# A minibinder on a CENP-V/GFA domain

The binder covers a mixed surface on a bacterial CENP-V/GFA domain-containing protein: strands bearing nonpolar side chains, an adjoining helix with an exposed phenylalanine, and loops that present a tryptophan and several charged groups. All structures and binding outcomes here are computed predictions, and none comes from an experiment.

Target sequence: MSDSATRRSGRCLCGAVSFSVSVPRAKFSICHCSMCRRWSAGPFMAVHCKTDLEFADPEPVGWYESSAWAERGFCSRCGTSLFYRLSNSPEGMLAVSAEAFDDKDDLELKQHIYVDQQPSRYAFADDAPRLTEAEVLAKFGITPQGE

Starting binder, 71 residues in three helices: QHHMRKKLARMQKEILKLFQQAKADPGDEKIFKALLKIFNAFFKELKIFGRKGNKKEAEEMEDNDMDFLLV

This is the structural model for those sequences.
């Protein structure tokens, strides 16, 4: 049972990976960090999801440990970059490529992150907030008490 | 509820400290292991916080807190 989240289906390019997951907010962020840009052949358009990811067939799903704390999921048949999750953390976080969802036209751009790593050779025309690493970390430290 | 928010805030500060240390010494596995451990504890605690009547606030914290992890 979702906690006010809507389940959405999606797939890789070839269809061998077919998934569903709860999406609490129809929003995505664009990550311009160098790892995301190399992994997704462009900035990563990430939707924050619950950790209830389900597959029709998990066999073609590959996972690459991209850092000490994170794995990146992909289709082992066609190479589509799909998922980002915390290693060994069933209660943790999951991000899914916005473009992998079947119904995606209502997904709204929330922000750009790690724009201090964005190459100067491209720009996006939207007006959404742009956050450097320092600004992202500053948001992380904000608490309900106003600290 | 105030107690729970204070606990979450302390965890966030420790996570931030460890993350900065991990950046300064990317080869130190002990720092990365500590960071993953506190992340797991934090998200578990955040889930409990949400289930005790703070669901909307917990979801907002989760969204804001997860952005920096995408590196």
């Amino acid at each position: 049972m979702s906690d006010s989240a809507t389940r959405r289906s999606g797939r890789c390019l070839c269809g061998a990976v077919s998934f569903s997951v709860s999406v609490p907010r129809a929003k995505f962020s664009i990550c311009h960090c160098s790892m995301c840009r190399r992994w997704s052949a462009g900035p990563f358009m990430a939707v924050h999801c619950k950790t209830d990811l389900e597959f029709a067939d998990p066999e073609p799903v590959g996972w690459y440990e991209s850092s000490a704390w994170a794995e990146r999921g992909f289709c082992s048949r066609c190479g589509t970059s799909l998922f980002y999750r915390l290693s060994n953390s069933p209660e943790g976080m999951l991000a899914v490529s916005a473009e992998a969802f079947d119904d995606k036209d209502d997904l709204e751009l929330k922000q750009h992150i790690y724009v201090d790593q964005q190459p100067s050779r491209y720009a996006f025309a939207d007006d959404a907030p742009r956050l450097t690493e320092a600004e992202v970390l500053a948001k992380f430290g904000i608490t309900p008490q106003g600290e | 509820q105030h107690h729970m928010r204070k606990k979450l805030a302390r965890m966030q500060k420790e996570i931030l400290k460890l993350f900065q240390q991990a950046k300064a010494d990317p080869g130190d596995e002990k720092i990365f292991k500590a960071l993953l451990k506190i992340f797991n504890a934090f998200f578990k605690e955040l889930k409990i916080f949400g289930r005790k009547g703070n669901k909307k606030e917990a979801e907002e914290m989760e969204d804001n807190d997860m952005d920096f992890l995408l590196v």

Each mutant is built on and compared with the template, the best design so far, which is initially the starting binder. Edited residues always belong to the binder.

## Helix 3 and the C-terminal tail

E57->D shortens a helix 3 glutamate that rests against target P144. The prediction is essentially unchanged. D57 has no lasting target contact, suggesting that this touch is dispensable.

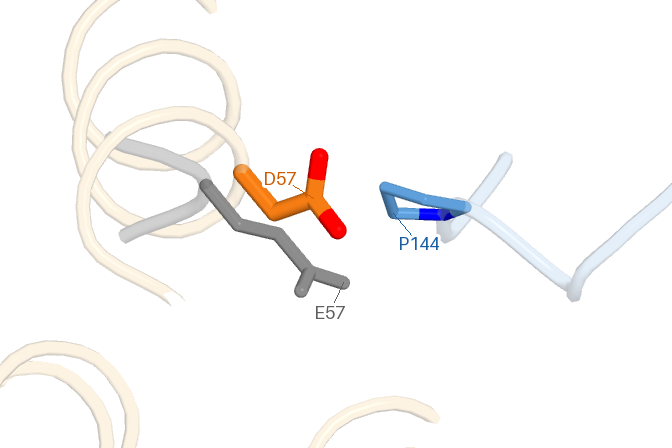
E57->D near target P144, with the old side chain gray, the new one orange and target residues blue. In every panel, a dashed line is a polar contact in that particular model; the description keeps to bonds found in a majority of the models.

K23->R alters the helix 1 lysine paired with target E133, while V71->Q replaces the terminal valine lying against target C33 and Y114. The mutant comes out level with the template. R23 keeps the salt bridge. Q71 keeps both neighbors and adds hydrogen bonds to target Y114 and, through its backbone, Y84, with no evident net benefit.

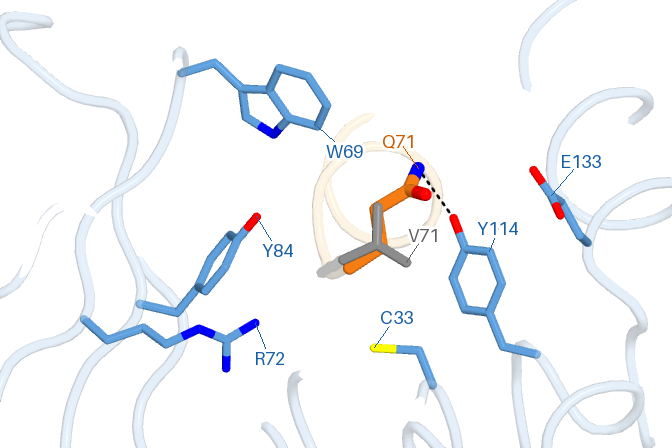
V71->Q among target C33, Y84 and Y114.

F68->L is paired with the same V71->Q edit. F68 leans on target L137 and F140, and its backbone hydrogen-bonds to target Y114. This pair comes out ahead in the prediction and becomes the template. L68 keeps the F140 contact and the backbone bond but leaves L137, while Q71 bonds as before. Since V71->Q brings no gain alongside K23->R, the smaller leucine may be what lets the tail settle, though it is not tested alone.

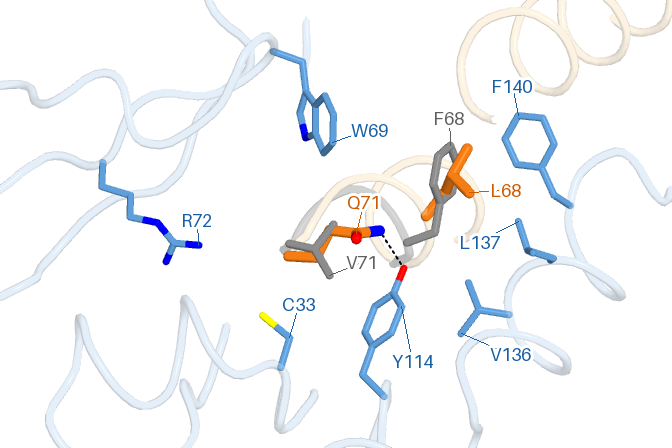
F68->L and V71->Q with target C33, Y114, L137 and F140.

## Around target F140 and M93

Q12->R lengthens a helix 1 residue touching target F140 and G141. The predicted result is a tie. R12 stays against F140 and hydrogen-bonds to its backbone, something glutamine also does in the starting model, so it may offer little new.

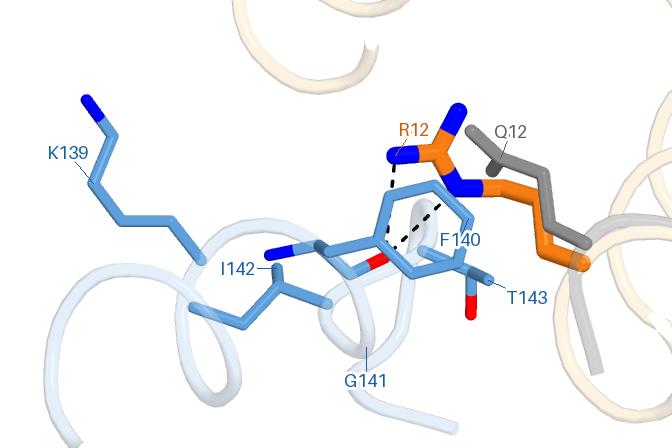
Q12->R beside target F140, G141 and T143.

D65->L replaces a helix 3 aspartate lying against target F140. The edit is expected to help and is carried forward. L65 meets the same ring, binder N64 now joins it there, and binder L68 reaches target L137. A nonpolar side chain probably suits this aromatic surface better than a carboxylate, which is costly to shield from water.

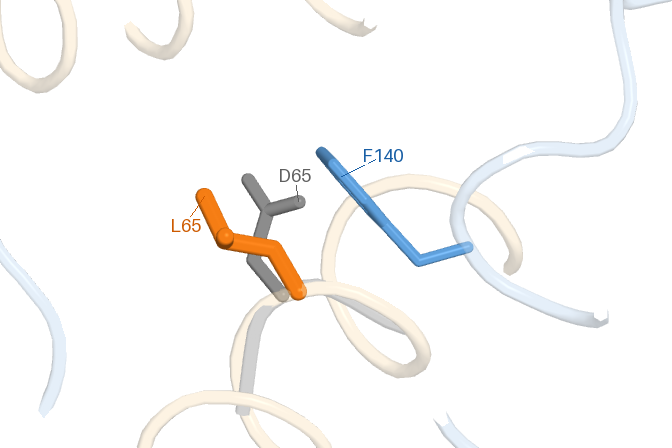
D65->L next to target F140.

F43->L trims a helix 2 ring that contacts target L86, E91, G92 and M93. In the prediction the mutant comes out ahead, making it the template. L43 touches only E91 and M93, but binder L35 and L36 gain contact with target W69, and binder L16 with target L137. Less bulk may allow both helices to seat more comfortably.

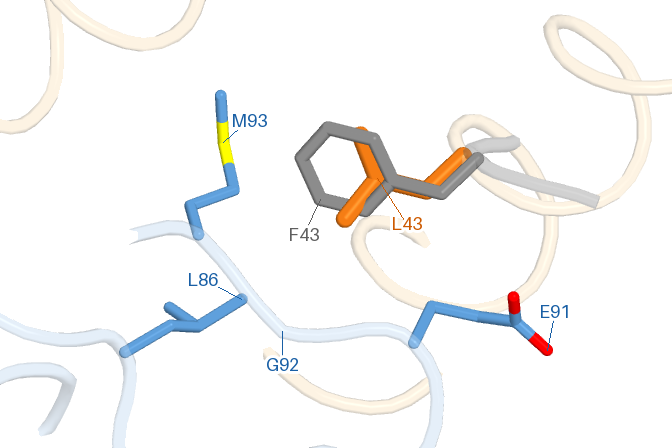
F43->L with target L86, E91, G92 and M93.

Q12->R returns with D67->A. In this template Q12 touches target F140 and bonds to its backbone, while D67 hydrogen-bonds to target Q111, lies against I113 and uses its backbone to bond to Y114. The pair is expected to make little difference. R12 adds a hydrogen bond to target T143, and A67 gives up only the Q111 bond. Either both changes are minor or they cancel.

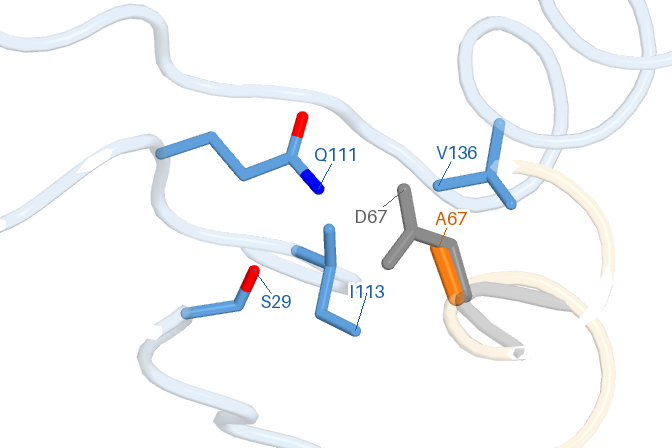
D67->A near target Q111 and I113.

F42->Y adds a hydroxyl to a helix 2 ring in contact with target F140. The prediction holds steady. Y42 makes the same contact, so the hydroxyl appears merely tolerated.

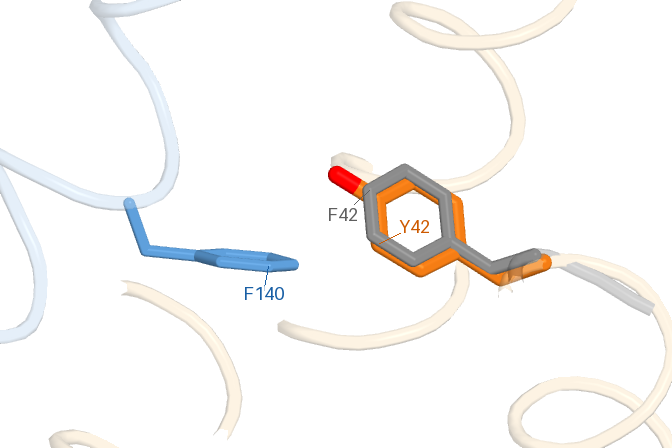
F42->Y beside target F140.

## The target's strands and their polar rim

E57->Q removes a charge beside target P144, and L70->E introduces one where leucine meets target F44, Y84 and I113. Together they come out even with the template. Q57 stays on P144, while E70 retains only F44. The contacts do not explain why this loss of nonpolar packing carries no apparent cost.

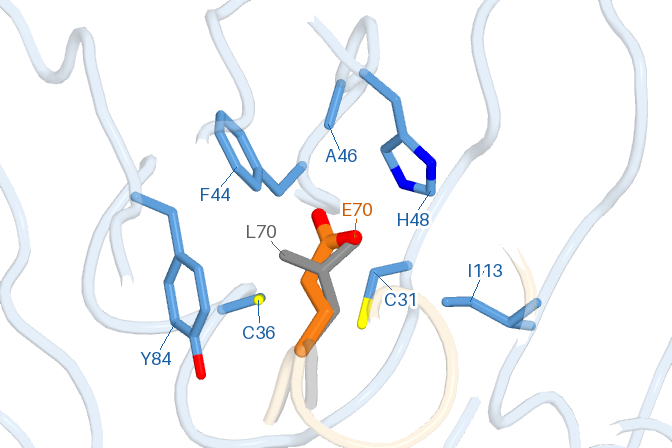
L70->E among target F44, Y84 and I113.

E59->D shortens an acid that lies along target R25 and forms a salt bridge with it. No real shift is predicted. D59 pairs with both R25 and target K50, but exposed salt bridges compete with water, which may limit the value of another.

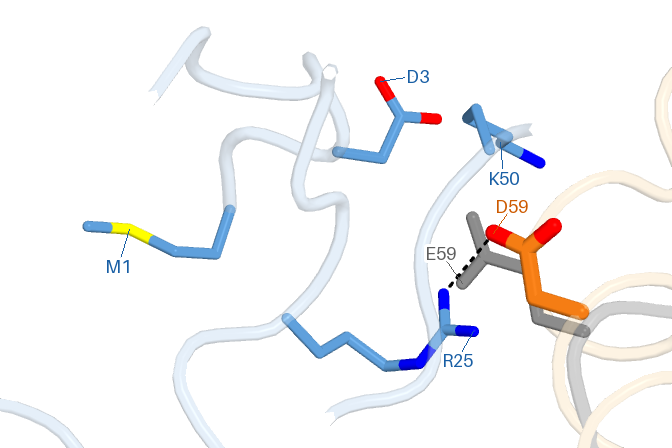
E59->D with target R25 and K50.

## The loop around target W69

Q12->R, at the contact with target F140, is now combined with F32->R, which replaces a helix 2 ring resting on target A68. The combination is expected to help, and both edits enter the template. R12 keeps the bond to F140's backbone and extends to target T143. R32 stays against A68, hydrogen-bonds to its backbone and forms a salt bridge with target E65. Because Q12->R alone is neutral on an earlier template, this new charge pairing is the likelier cause, although the edits may cooperate.

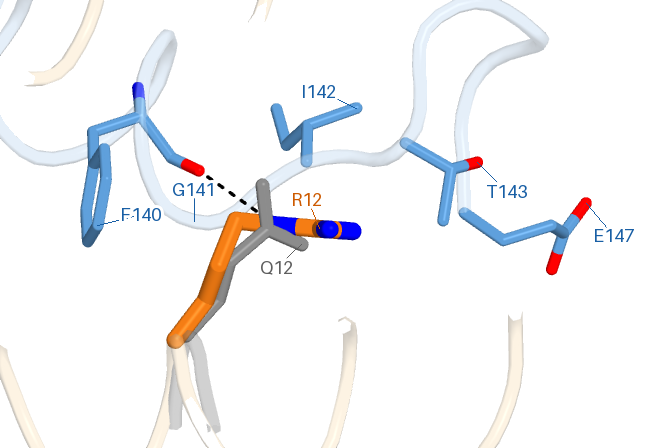
Q12->R with target F140, G141 and T143.

K23->R and F39->I change residues that both touch target W69. K23 also pairs with target E133, and F39 meets target L86. This mutant is neither ahead nor behind in the prediction. R23 preserves the lysine's contacts, whereas I39 keeps only L86. Binder A22 comes into contact with W69, perhaps compensating.

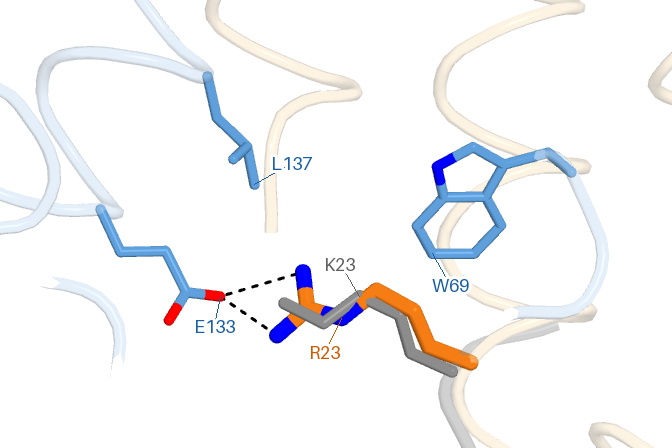
K23->R near target W69, E133 and L137.

L65->F enlarges the side chain against target M93 and F140, while Q71->V restores valine beside target C33, W69 and Y114. The computed outcome is about the same. F65 keeps the leucine's partners, consistent with a general preference for nonpolar residues there. V71 keeps its neighbors but loses hydrogen bonds to target R72 and Y114, which therefore seem inessential.

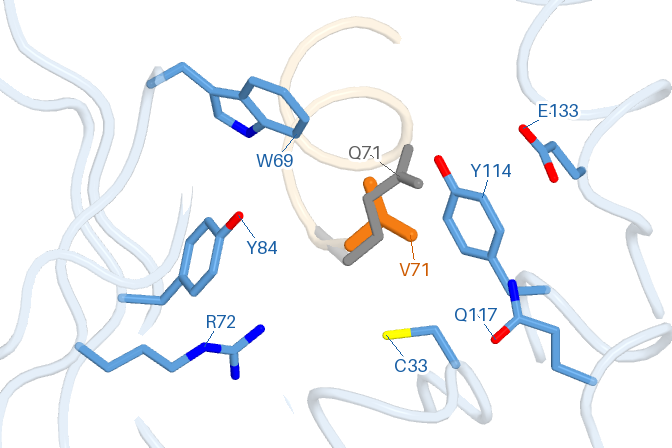
Q71->V among target C33, W69, R72 and Y114.

## The surface between target H48 and K139

M61->F replaces a methionine that only grazes target P144, and D67->T changes the aspartate engaging target Q111, I113 and Y114. The prediction puts the pair on a par with the template. F61 finds no stable partner, while T67 retains the aspartate's contacts and adds target V136. Losses elsewhere, including binder L68 against target L137, may offset that addition.

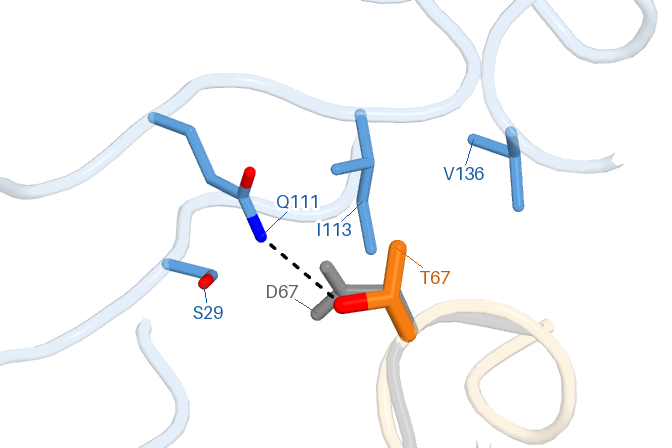
D67->T with target Q111, I113 and V136.

D63->E extends an acid that pairs with target R25 and hydrogen-bonds to H48, and N64->Y puts a ring where asparagine touches target K139 and F140. Neither a gain nor a loss is expected. E63 adds a salt bridge to target K110, and Y64 keeps the same neighbors. The shorter side chains apparently suffice.

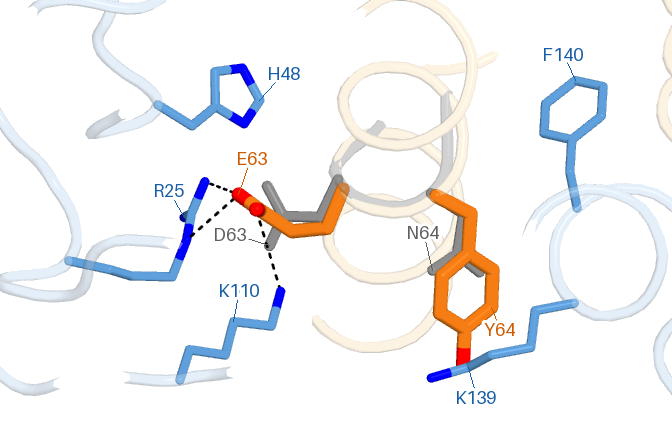
D63->E and N64->Y with target R25, H48, K110, K139 and F140.

Q20->K changes a residue that just brushes target L137, and L70->M changes the leucine against target F44, Y84 and I113. The mutant ties in the prediction. K20 makes no persistent contact, while M70 trades I113 for target C31 and A46. As glutamate is also accepted at position 70, that site seems permissive.

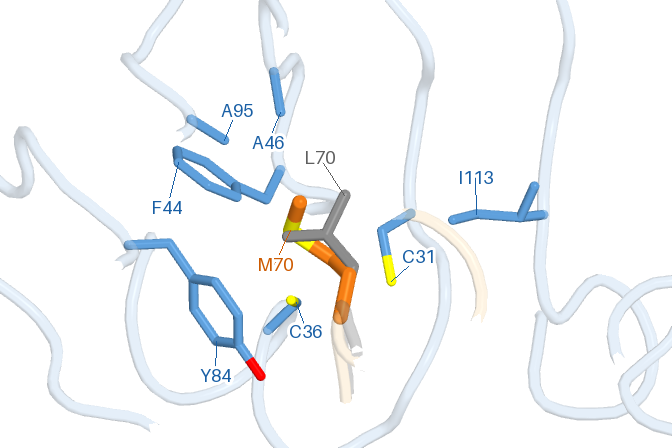
L70->M among target C31, F44, A46, Y84 and I113.

R32->K swaps the basic residue at target E65 and A68, while D67->Q replaces the partner of target Q111. Predicted binding stays much as it is. K32 loses the bond to A68's backbone but keeps the salt bridge, supporting the idea that charge matters here. Q67, like alanine earlier, does without the Q111 bond and retains its backbone bond to target Y114.

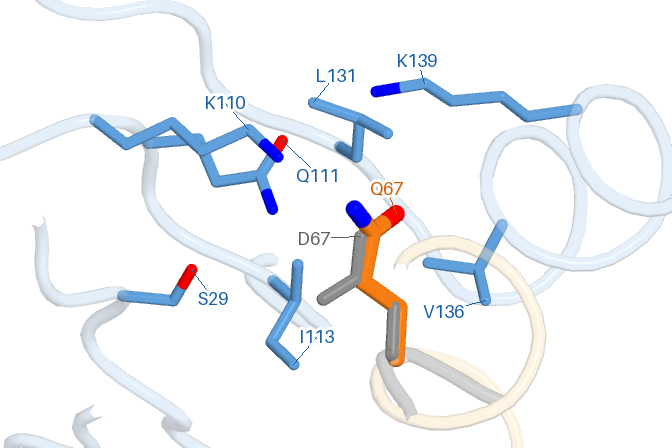
D67->Q near target Q111, I113 and V136.

N64->E places an acid where asparagine meets target K139 and F140, and M66->I replaces a methionine nestled against target H48, M93, L94 and A95. The mutant comes out behind in the prediction and is set aside. E64 hardly reaches its neighbors, I66 loses L94 and A95, and binder F42 parts from target F140. Branched isoleucine may lack the necessary reach, or a carboxylate may sit poorly near F140, but the effects cannot be separated.

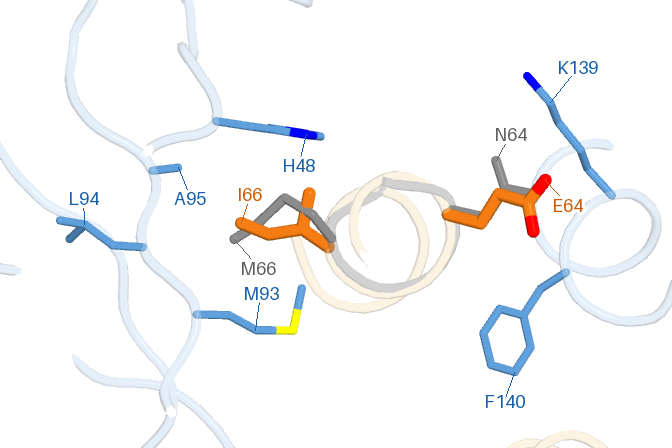
N64->E and M66->I with target H48, M93, L94, A95, K139 and F140.

## The whole interface

The best design carries Q12->R, F32->R, F43->L, D65->L, F68->L and V71->Q. It comes out far ahead of the start in the prediction, with a confidently modelled interface.

Final sequence: QHHMRKKLARMRKEILKLFQQAKADPGDEKIRKALLKIFNAFLKELKIFGRKGNKKEAEEMEDNLMDLLLQ

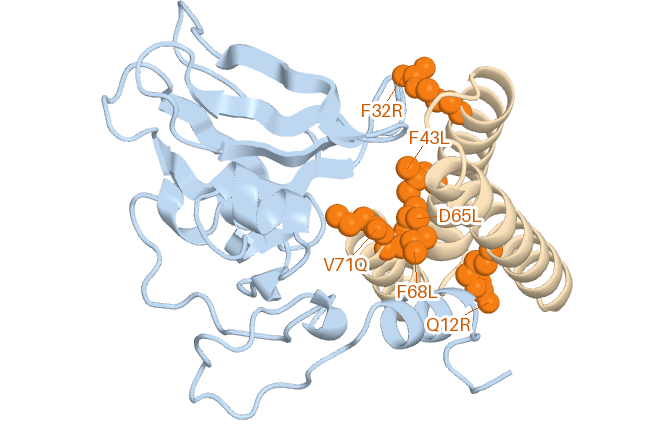
The final complex, with the target pale blue, the binder pale orange and side chains that differ from the start as orange spheres.

The predictions favor nonpolar cover for the target's exposed rings. Binder I15, L16, F42, L65 and L68 surround target F140, while binder F19, L35, L36, F39 and L69 meet target W69. Larger is not always better: leucine is preferred to phenylalanine at binder position 43 and probably at 68, while either seems to serve at 65. Binder M66 reaches onto the target's strands, and the backbone of binder residues 67 to 69 bonds to target Y84 and Y114.

At the rim, the favored designs match charges, with lysine or arginine at binder positions 23 and 32 facing target E133 and E65, and acids at 59 and 63 facing target R25. Binder positions 57, 67, 70 and 71 accept varied side chains, and extra polar contacts often add nothing. The predictions argue against aspartate at binder position 65, and against combining glutamate at 64 with isoleucine at 66.